# Designing a minibinder for a Natrinema DUF7344 protein

The target is a DUF7344 domain-containing protein from Natrinema.

Target sequence: MTSQDGSFHTRMQPTRSVPAKLCTDGGEPSLSTNDAFSLLANPTRRYVLEHLRREGAAVKRSVLARHVAARKHDCDPDEVPTDALERAITDLHHFALPPLRANGLVEYSEGVVVLIDEDPTIARLLDAADADTRS

Starting minibinder sequence: SNFWRELRDDEGFQPLLSAFFELAVRGQGRPVSPEMKDDFAEIVLEALEAIADADDDDDDDDEFMAQFQSALNNARDKVLAKYA

Folding the sequences together gives this model.
Amino acid sequence: MTSQDGSFHTRMQPTRSVPAKLCTDGGEPSLSTNDAFSLLANPTRRYVLEHLRREGAAVKRSVLARHVAARKHDCDPDEVPTDALERAITDLHHFALPPLRANGLVEYSEGVVVLIDEDPTIARLLDAADADTRS
Amino acid sequence: SNFWRELRDDEGFQPLLSAFFELAVRGQGRPVSPEMKDDFAEIVLEALEAIADADDDDDDDDEFMAQFQSALNNARDKVLAKYA
């Protein structure tokens, strides 16, 4: 299986059922740097991936939403206002999880989300954006 | 109406821009300087503001993200050309 082989027709065959990132190339089929950046420009997506990376296991969607809200409000998860939590739930449902799954980074089933693959470009960008340079 | 303003207020966004540029340019074997990163970020932010201004925000982020990707490509190419 070759990701970006010299084949002229492999540029994203229209509508494959697999995420585009599963195509191999010279190693991990890194999302293009553009695609990775576009995904991570959404803060909710960054916070989801950061939390999944730290947990190393599947995480309940409700927990992710609370973590996202906490990060956006710069507060502890216990202190998240209800309206901030509801906004985070909406962001997760409409804007964060679907693109992350479409790009093969996460999978979710019945309220639980798991990190499928940590793309190296994604990891690099997340580390830079995390501002906590000295954690 | 300006979704990207929320991104600008996010403290991780500008470091993300710098990391993006560095990764994109190092992948081409080019050295990266702080001046290049600053120029890149300025060009991108101006382009995104113009895109957000021109687009009606229909809750359809796919169109915004496509223009976003074009802005990234254009900014990268402009900076690489300037410092070639």

All structures and binding effects described here are computed, not measured.

## The middle of the binder's second helix

The variant combining Leu17→Pro and Phe20→Val has far lower predicted affinity than the starting design. Both original side chains rest on the target's Phe37, and Phe20 also meets target Thr33 and Asn34. The variant has no reliable bound structure. Proline may disrupt the helix while valine leaves a gap, but their effects cannot be separated.

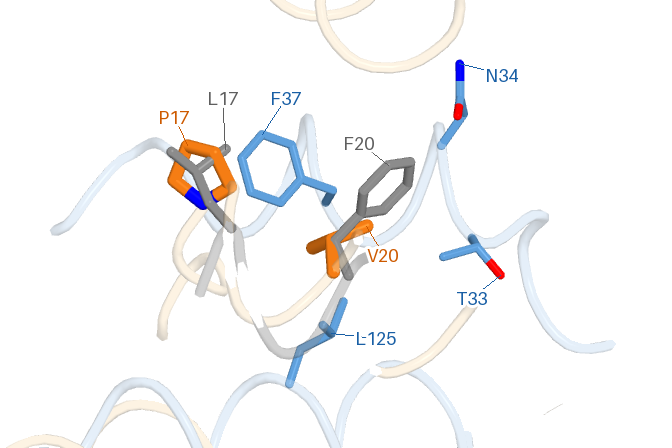
Leu17→Pro and Phe20→Val overlaid on the earlier pose, with old side chains gray, new ones orange, and target Thr33, Asn34, Phe37 and Leu125 blue. Only one of the repeated predictions is pictured each time, with dashes for its possible hydrogen bonds; the discussion ignores those that don't recur across predictions.

For the Phe20→Tyr variant, predicted binding strength grows, making it the current lead. The ring still lies against target Thr33, Asn34 and Phe37, and the residue now hydrogen-bonds to Asn34. Tyrosine seems to suit a spot where a hydrophobic surface meets a polar edge.

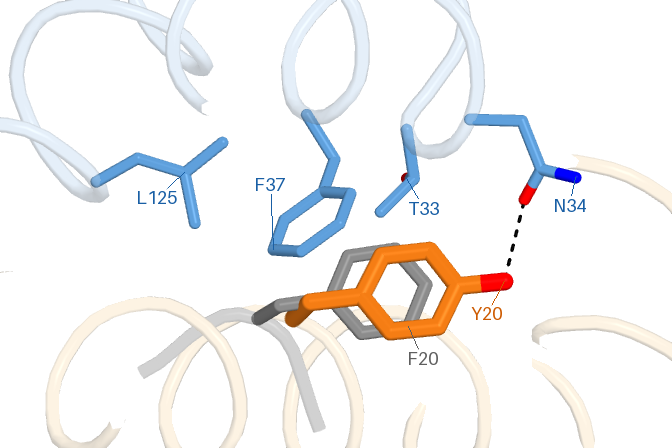
Phe20→Tyr beside target Thr33, Asn34 and Phe37.

Following Tyr20→Leu and Gln28→Leu, the binder is expected to bind far more weakly than the current lead. Gln28, farther along the helix, has no stable target contact to lose, whereas Tyr20 supplies both ring packing and a hydrogen bond. Losing tyrosine is the likelier cause, though the variant yields no dependable complex to inspect.

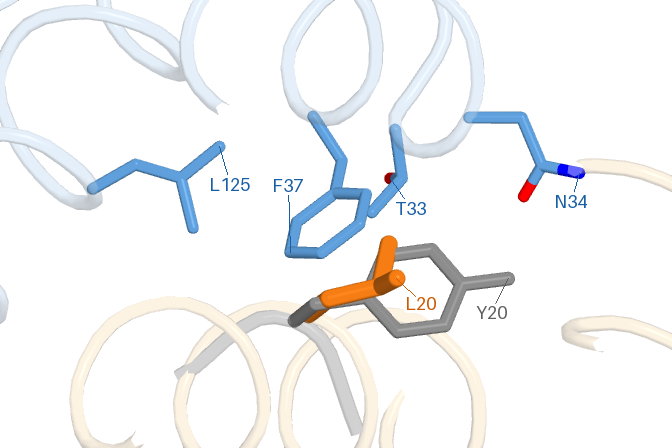
Tyr20→Leu overlaid on the earlier pose, near target Thr33, Asn34 and Phe37.

Incorporating Leu23→Trp and Arg26→Lys is predicted to reduce affinity sharply. In the lead, Leu23 nestles against target Arg124 and Leu125, while Arg26 has no regular partner. The variant cannot be placed with confidence, perhaps because tryptophan is too bulky for leucine's niche.

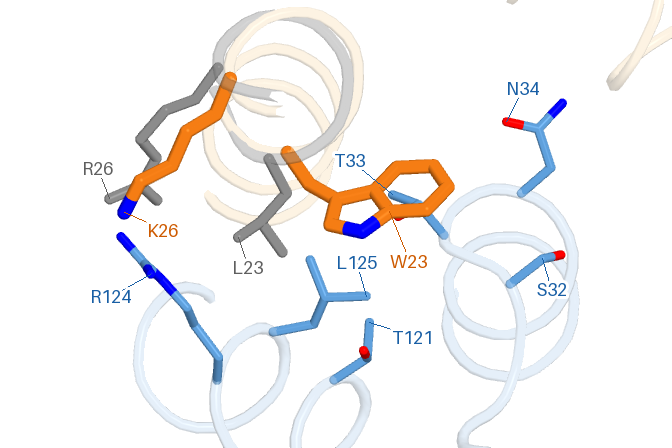
Leu23→Trp and Arg26→Lys overlaid on the earlier pose, with target Thr33, Arg124 and Leu125.

The Tyr20→Trp variant has lower computed affinity than the current lead. Tryptophan still touches target Thr33 and Phe37 and hydrogen-bonds to Asn34, but no longer packs against that asparagine. The binder's Gln69 and Asn73 also lose hydrogen bonds to target Asn34, and its Phe13 leaves Phe37. The larger ring may nudge its neighbors out of place, and Tyr20 stays.

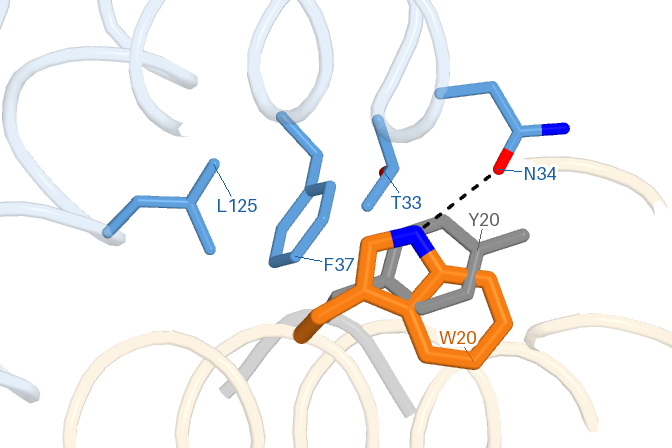
Tyr20→Trp against target Thr33, Asn34 and Phe37.

With Ala24→Lys and Asp61→Glu, modelled binding strengthens, and both substitutions join the lead. Where alanine only grazes target Thr33, the longer lysine lies along it and hydrogen-bonds to Asn34. Binder Leu23 also reaches Thr33, although Phe13 loses target Phe37, and Gln69 and Asn73 give up hydrogen bonds to target Asn34. Position 61, in the fourth helix, just brushes target Phe95 either way, so lysine is the more plausible contributor, without being tested alone.

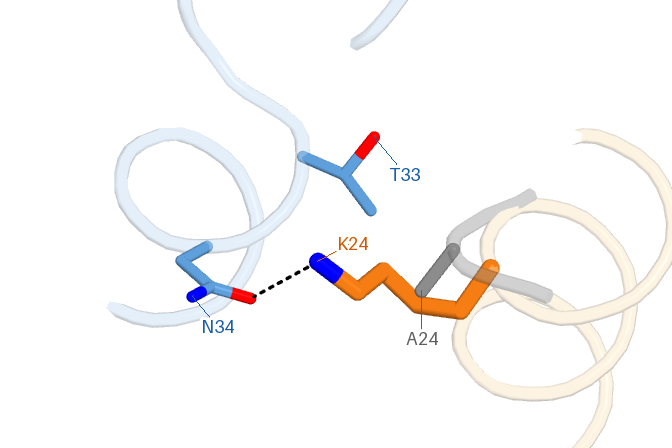
Ala24→Lys next to target Thr33 and Asn34.

## The second helix and the loop before it

After Glu11→Leu and Gly12→Asp, the binder is predicted to hold the target much more weakly. Loop position 11 loses its faint contact with target Asp132 and Thr133. At the start of the helix, Asp12 touches target Ala129 and forms a salt bridge with Arg71, but sits near the target's negatively charged Glu50. Binder Asp10 meanwhile loses its packing against target Pro43 and its hydrogen bond to Tyr47. Repulsion and a disturbed loop may outweigh the new salt bridge.

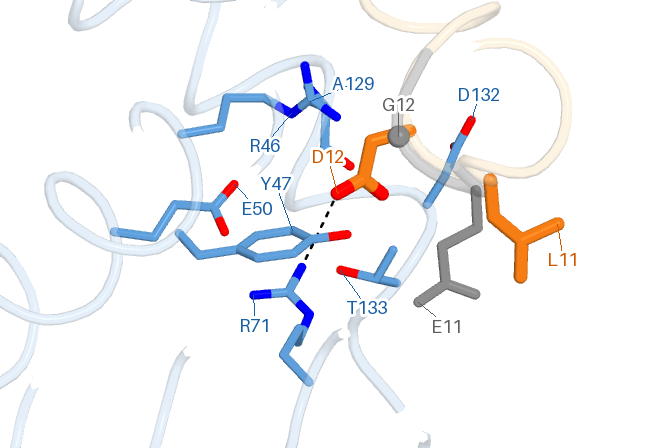
Glu11→Leu and Gly12→Asp among target Tyr47, Glu50, Arg71 and Ala129.

Introducing Leu17→Phe is expected to reduce affinity. Either side chain meets target Phe37, and binder Phe13 gains contacts with target Phe37, Leu40 and Ala41. However, the binder's Phe3, Glu6 and Asp10 part from target Asn42, Lys72 and Pro43, respectively. Extra bulk at the center may shift the binder at the expense of its edge.

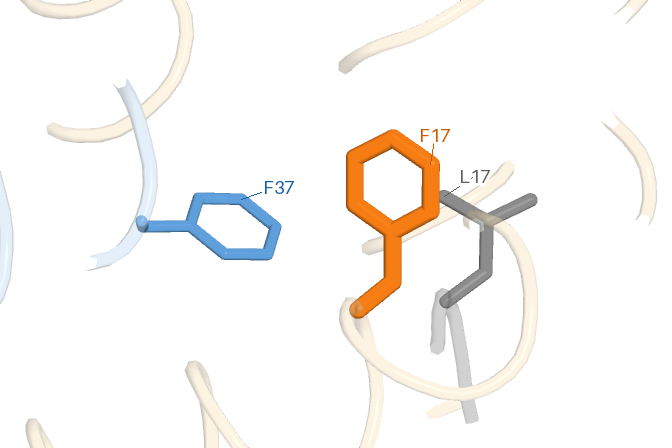
Leu17→Phe against target Phe37.

The variant carrying Asp10→Ser, Leu17→Phe and Leu23→Phe has far lower predicted affinity than the current lead, and no trustworthy bound arrangement. In the lead, Asp10 touches target Pro43, pairs with Arg46 and hydrogen-bonds to Tyr47. Neutral serine cannot replace that salt bridge. The new rings may also crowd the leucines' sites, at target Phe37 and among Thr33, Arg124 and Leu125. Only Leu17→Phe has been shown to be unfavorable alone.

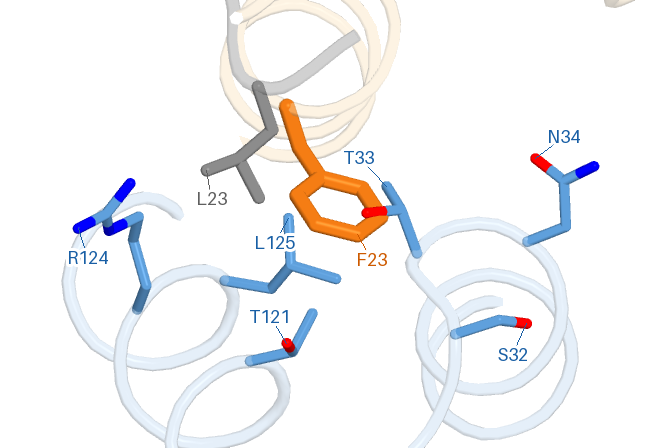
Leu23→Phe overlaid on the earlier pose, near target Thr33, Arg124 and Leu125.

## Around the binder's first helix

For the Leu7→Gln variant, the computed strength of binding shrinks. Glutamine keeps leucine's contact with target Ala41 and adds Asn42, while binder Phe3 loses its own contact with Asn42. One possible cost is partly burying a polar amide with no hydrogen bond to the target in return.

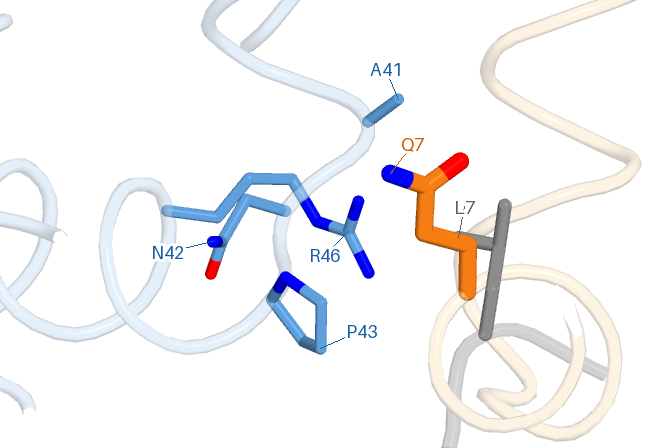
Leu7→Gln beside target Ala41 and Asn42.

Following Phe3→Lys, the binder is predicted to bind about as strongly as before. Phenylalanine leans on target Asn42, whereas lysine finds no lasting partner. This peripheral contact appears dispensable, although the lead keeps Phe3.

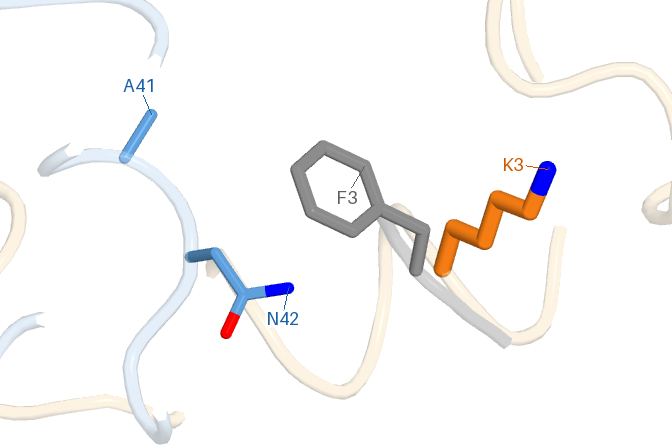
Phe3→Lys near target Ala41 and Asn42.

## Across the second and fourth helices

Combining Glu11→Val, Gly12→Trp and Tyr20→Phe cuts predicted affinity steeply. Position 11 remains marginal to the interface. Unlike glycine, Trp12 packs against target Arg46, Ala129 and Thr133, hydrogen-bonding to the last. Binder Pro15 gains target Ala129, and Gln69 and Asn73 regain hydrogen bonds to target Asn34, while position 20 loses its own. Undoing the favorable tyrosine probably contributes, but the contacts do not explain so large a drop.

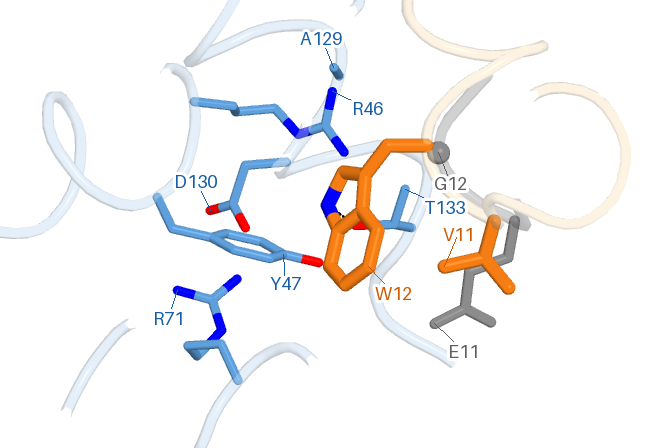
Gly12→Trp and Glu11→Val near target Arg46, Ala129 and Thr133, with the old binder overlaid on the new pose.

The Gln69→Leu variant has higher predicted affinity and becomes the current lead. This fourth-helix position trades hydrogen bonds to target Ser38 and the Asn34 backbone for packing against Asn34. Nearby, binder Met65 gains contacts with target Phe37 and Ala41. Because interface hydrogen bonds must compete with water, closer nonpolar packing may be worth more here.

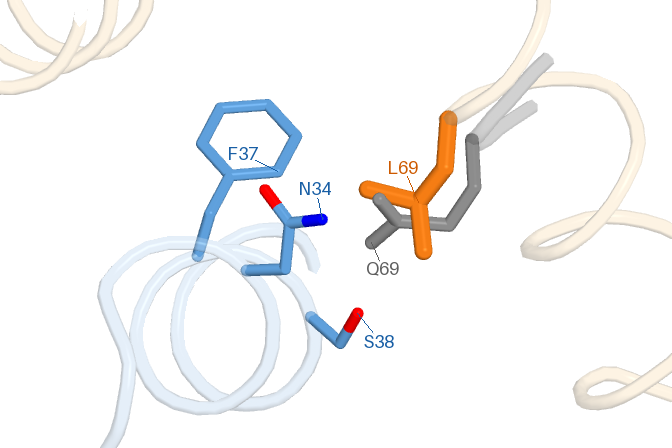
Gln69→Leu beside target Asn34, Phe37 and Ser38.

With Glu11→Gln, Ala19→Phe and Phe68→Tyr, modelled binding strength falls a long way, and no convincing complex emerges. In the lead, Glu11 skims target Thr133, Ala19 fits against target Leu125, and Phe68 meets target Phe37. A ring at position 19 could clash, or a hydroxyl at 68 could be stranded in hydrophobic surroundings, but neither explanation is isolated.

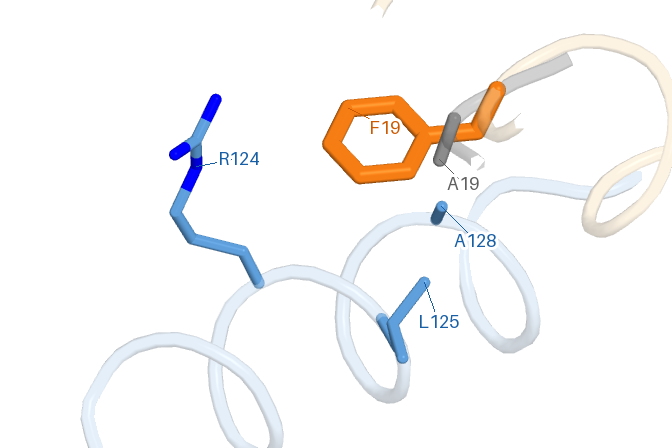
Ala19→Phe with target Arg124, Leu125 and Ala128.

## The outer surface and the second helix's flank

Incorporating Asp58→Pro, Ser70→Pro and Asp77→Arg is predicted to boost affinity, and all three enter the lead. Position 58 lies in a loop and the others in the fourth helix. None steadily touches the target before or after, and binder Met65 loses target Ala41, so contacts do not account for the gain. Altered shape or charge might, though proline within a helix is usually a risk.

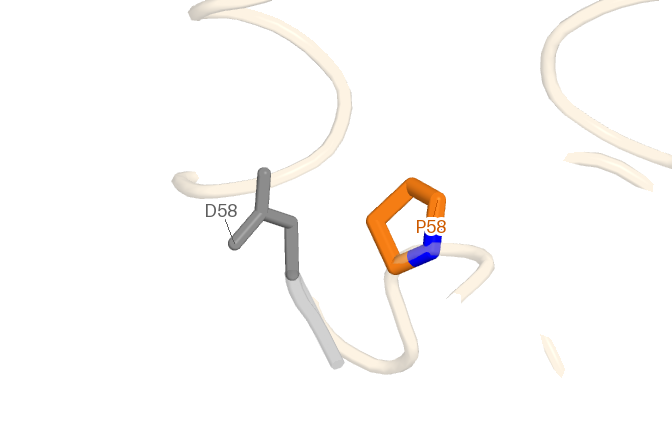
Asp58→Pro, with no target residue close enough to show.

After Pro15→Arg and Ala19→Val, the binder is expected to bind about as well as the current lead, so neither is kept. Arginine exchanges proline's packing on target Ala129 for a hydrogen bond to its backbone and contact with Ala128. Valine retains target Leu125 and adds Arg124 and Ala128. Binder Phe13 and Leu16 gain target Ala41 and Arg46, respectively, while Leu23 loses target Arg124. Additional contacts need not mean stronger predicted binding.

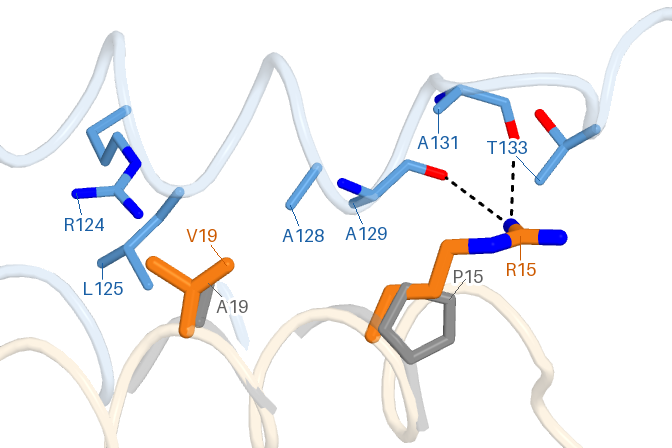
Pro15→Arg and Ala19→Val along target Arg124, Leu125, Ala128 and Ala129.

## What this target wants from a binder

The best design carries Phe20→Tyr, Ala24→Lys, Asp58→Pro, Asp61→Glu, Gln69→Leu, Ser70→Pro and Asp77→Arg. Its predicted binding is far better than the starting design's, and its interface is modelled with confidence.

Final sequence: SNFWRELRDDEGFQPLLSAYFELKVRGQGRPVSPEMKDDFAEIVLEALEAIADADDDPDDEDEFMAQFLPALNNARRKVLAKYA

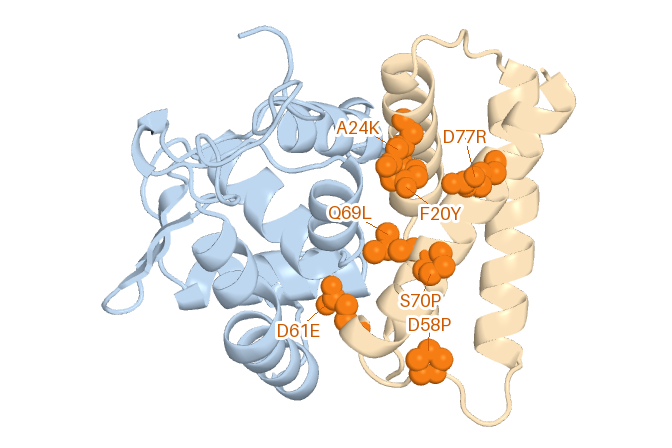
The final complex, with the target pale blue, the binder pale orange and side chains that differ from the start as orange spheres.

The predictions favor a hydrophobic center in which binder Leu16, Leu17, Phe68 and Leu72 surround target Phe37, while binder Leu16, Ala19 and Leu23 cover target Leu125. At position 20, tyrosine outperforms phenylalanine and tryptophan, apparently by pairing a well-sized ring with a hydrogen bond to target Asn34. The binder's long, polar Lys24 reaches the same asparagine, and leucine is preferred to glutamine at binder positions 7 and 69.

Around this center, the best design places acids opposite positive charges: binder Glu6, Asp10 and Glu61 pair with target Lys72, Arg46 and Arg45, respectively. Binder positions 3 and 15 appear tolerant, and 19 accepts valine alongside Arg15.

The predictions argue against phenylalanine at binder position 17. With less certainty, since the substitutions come in combinations, they also discourage proline at 17, aliphatic residues at 20, aromatic rings at 19 or 23, and replacing the binder's Asp10 or Gly12.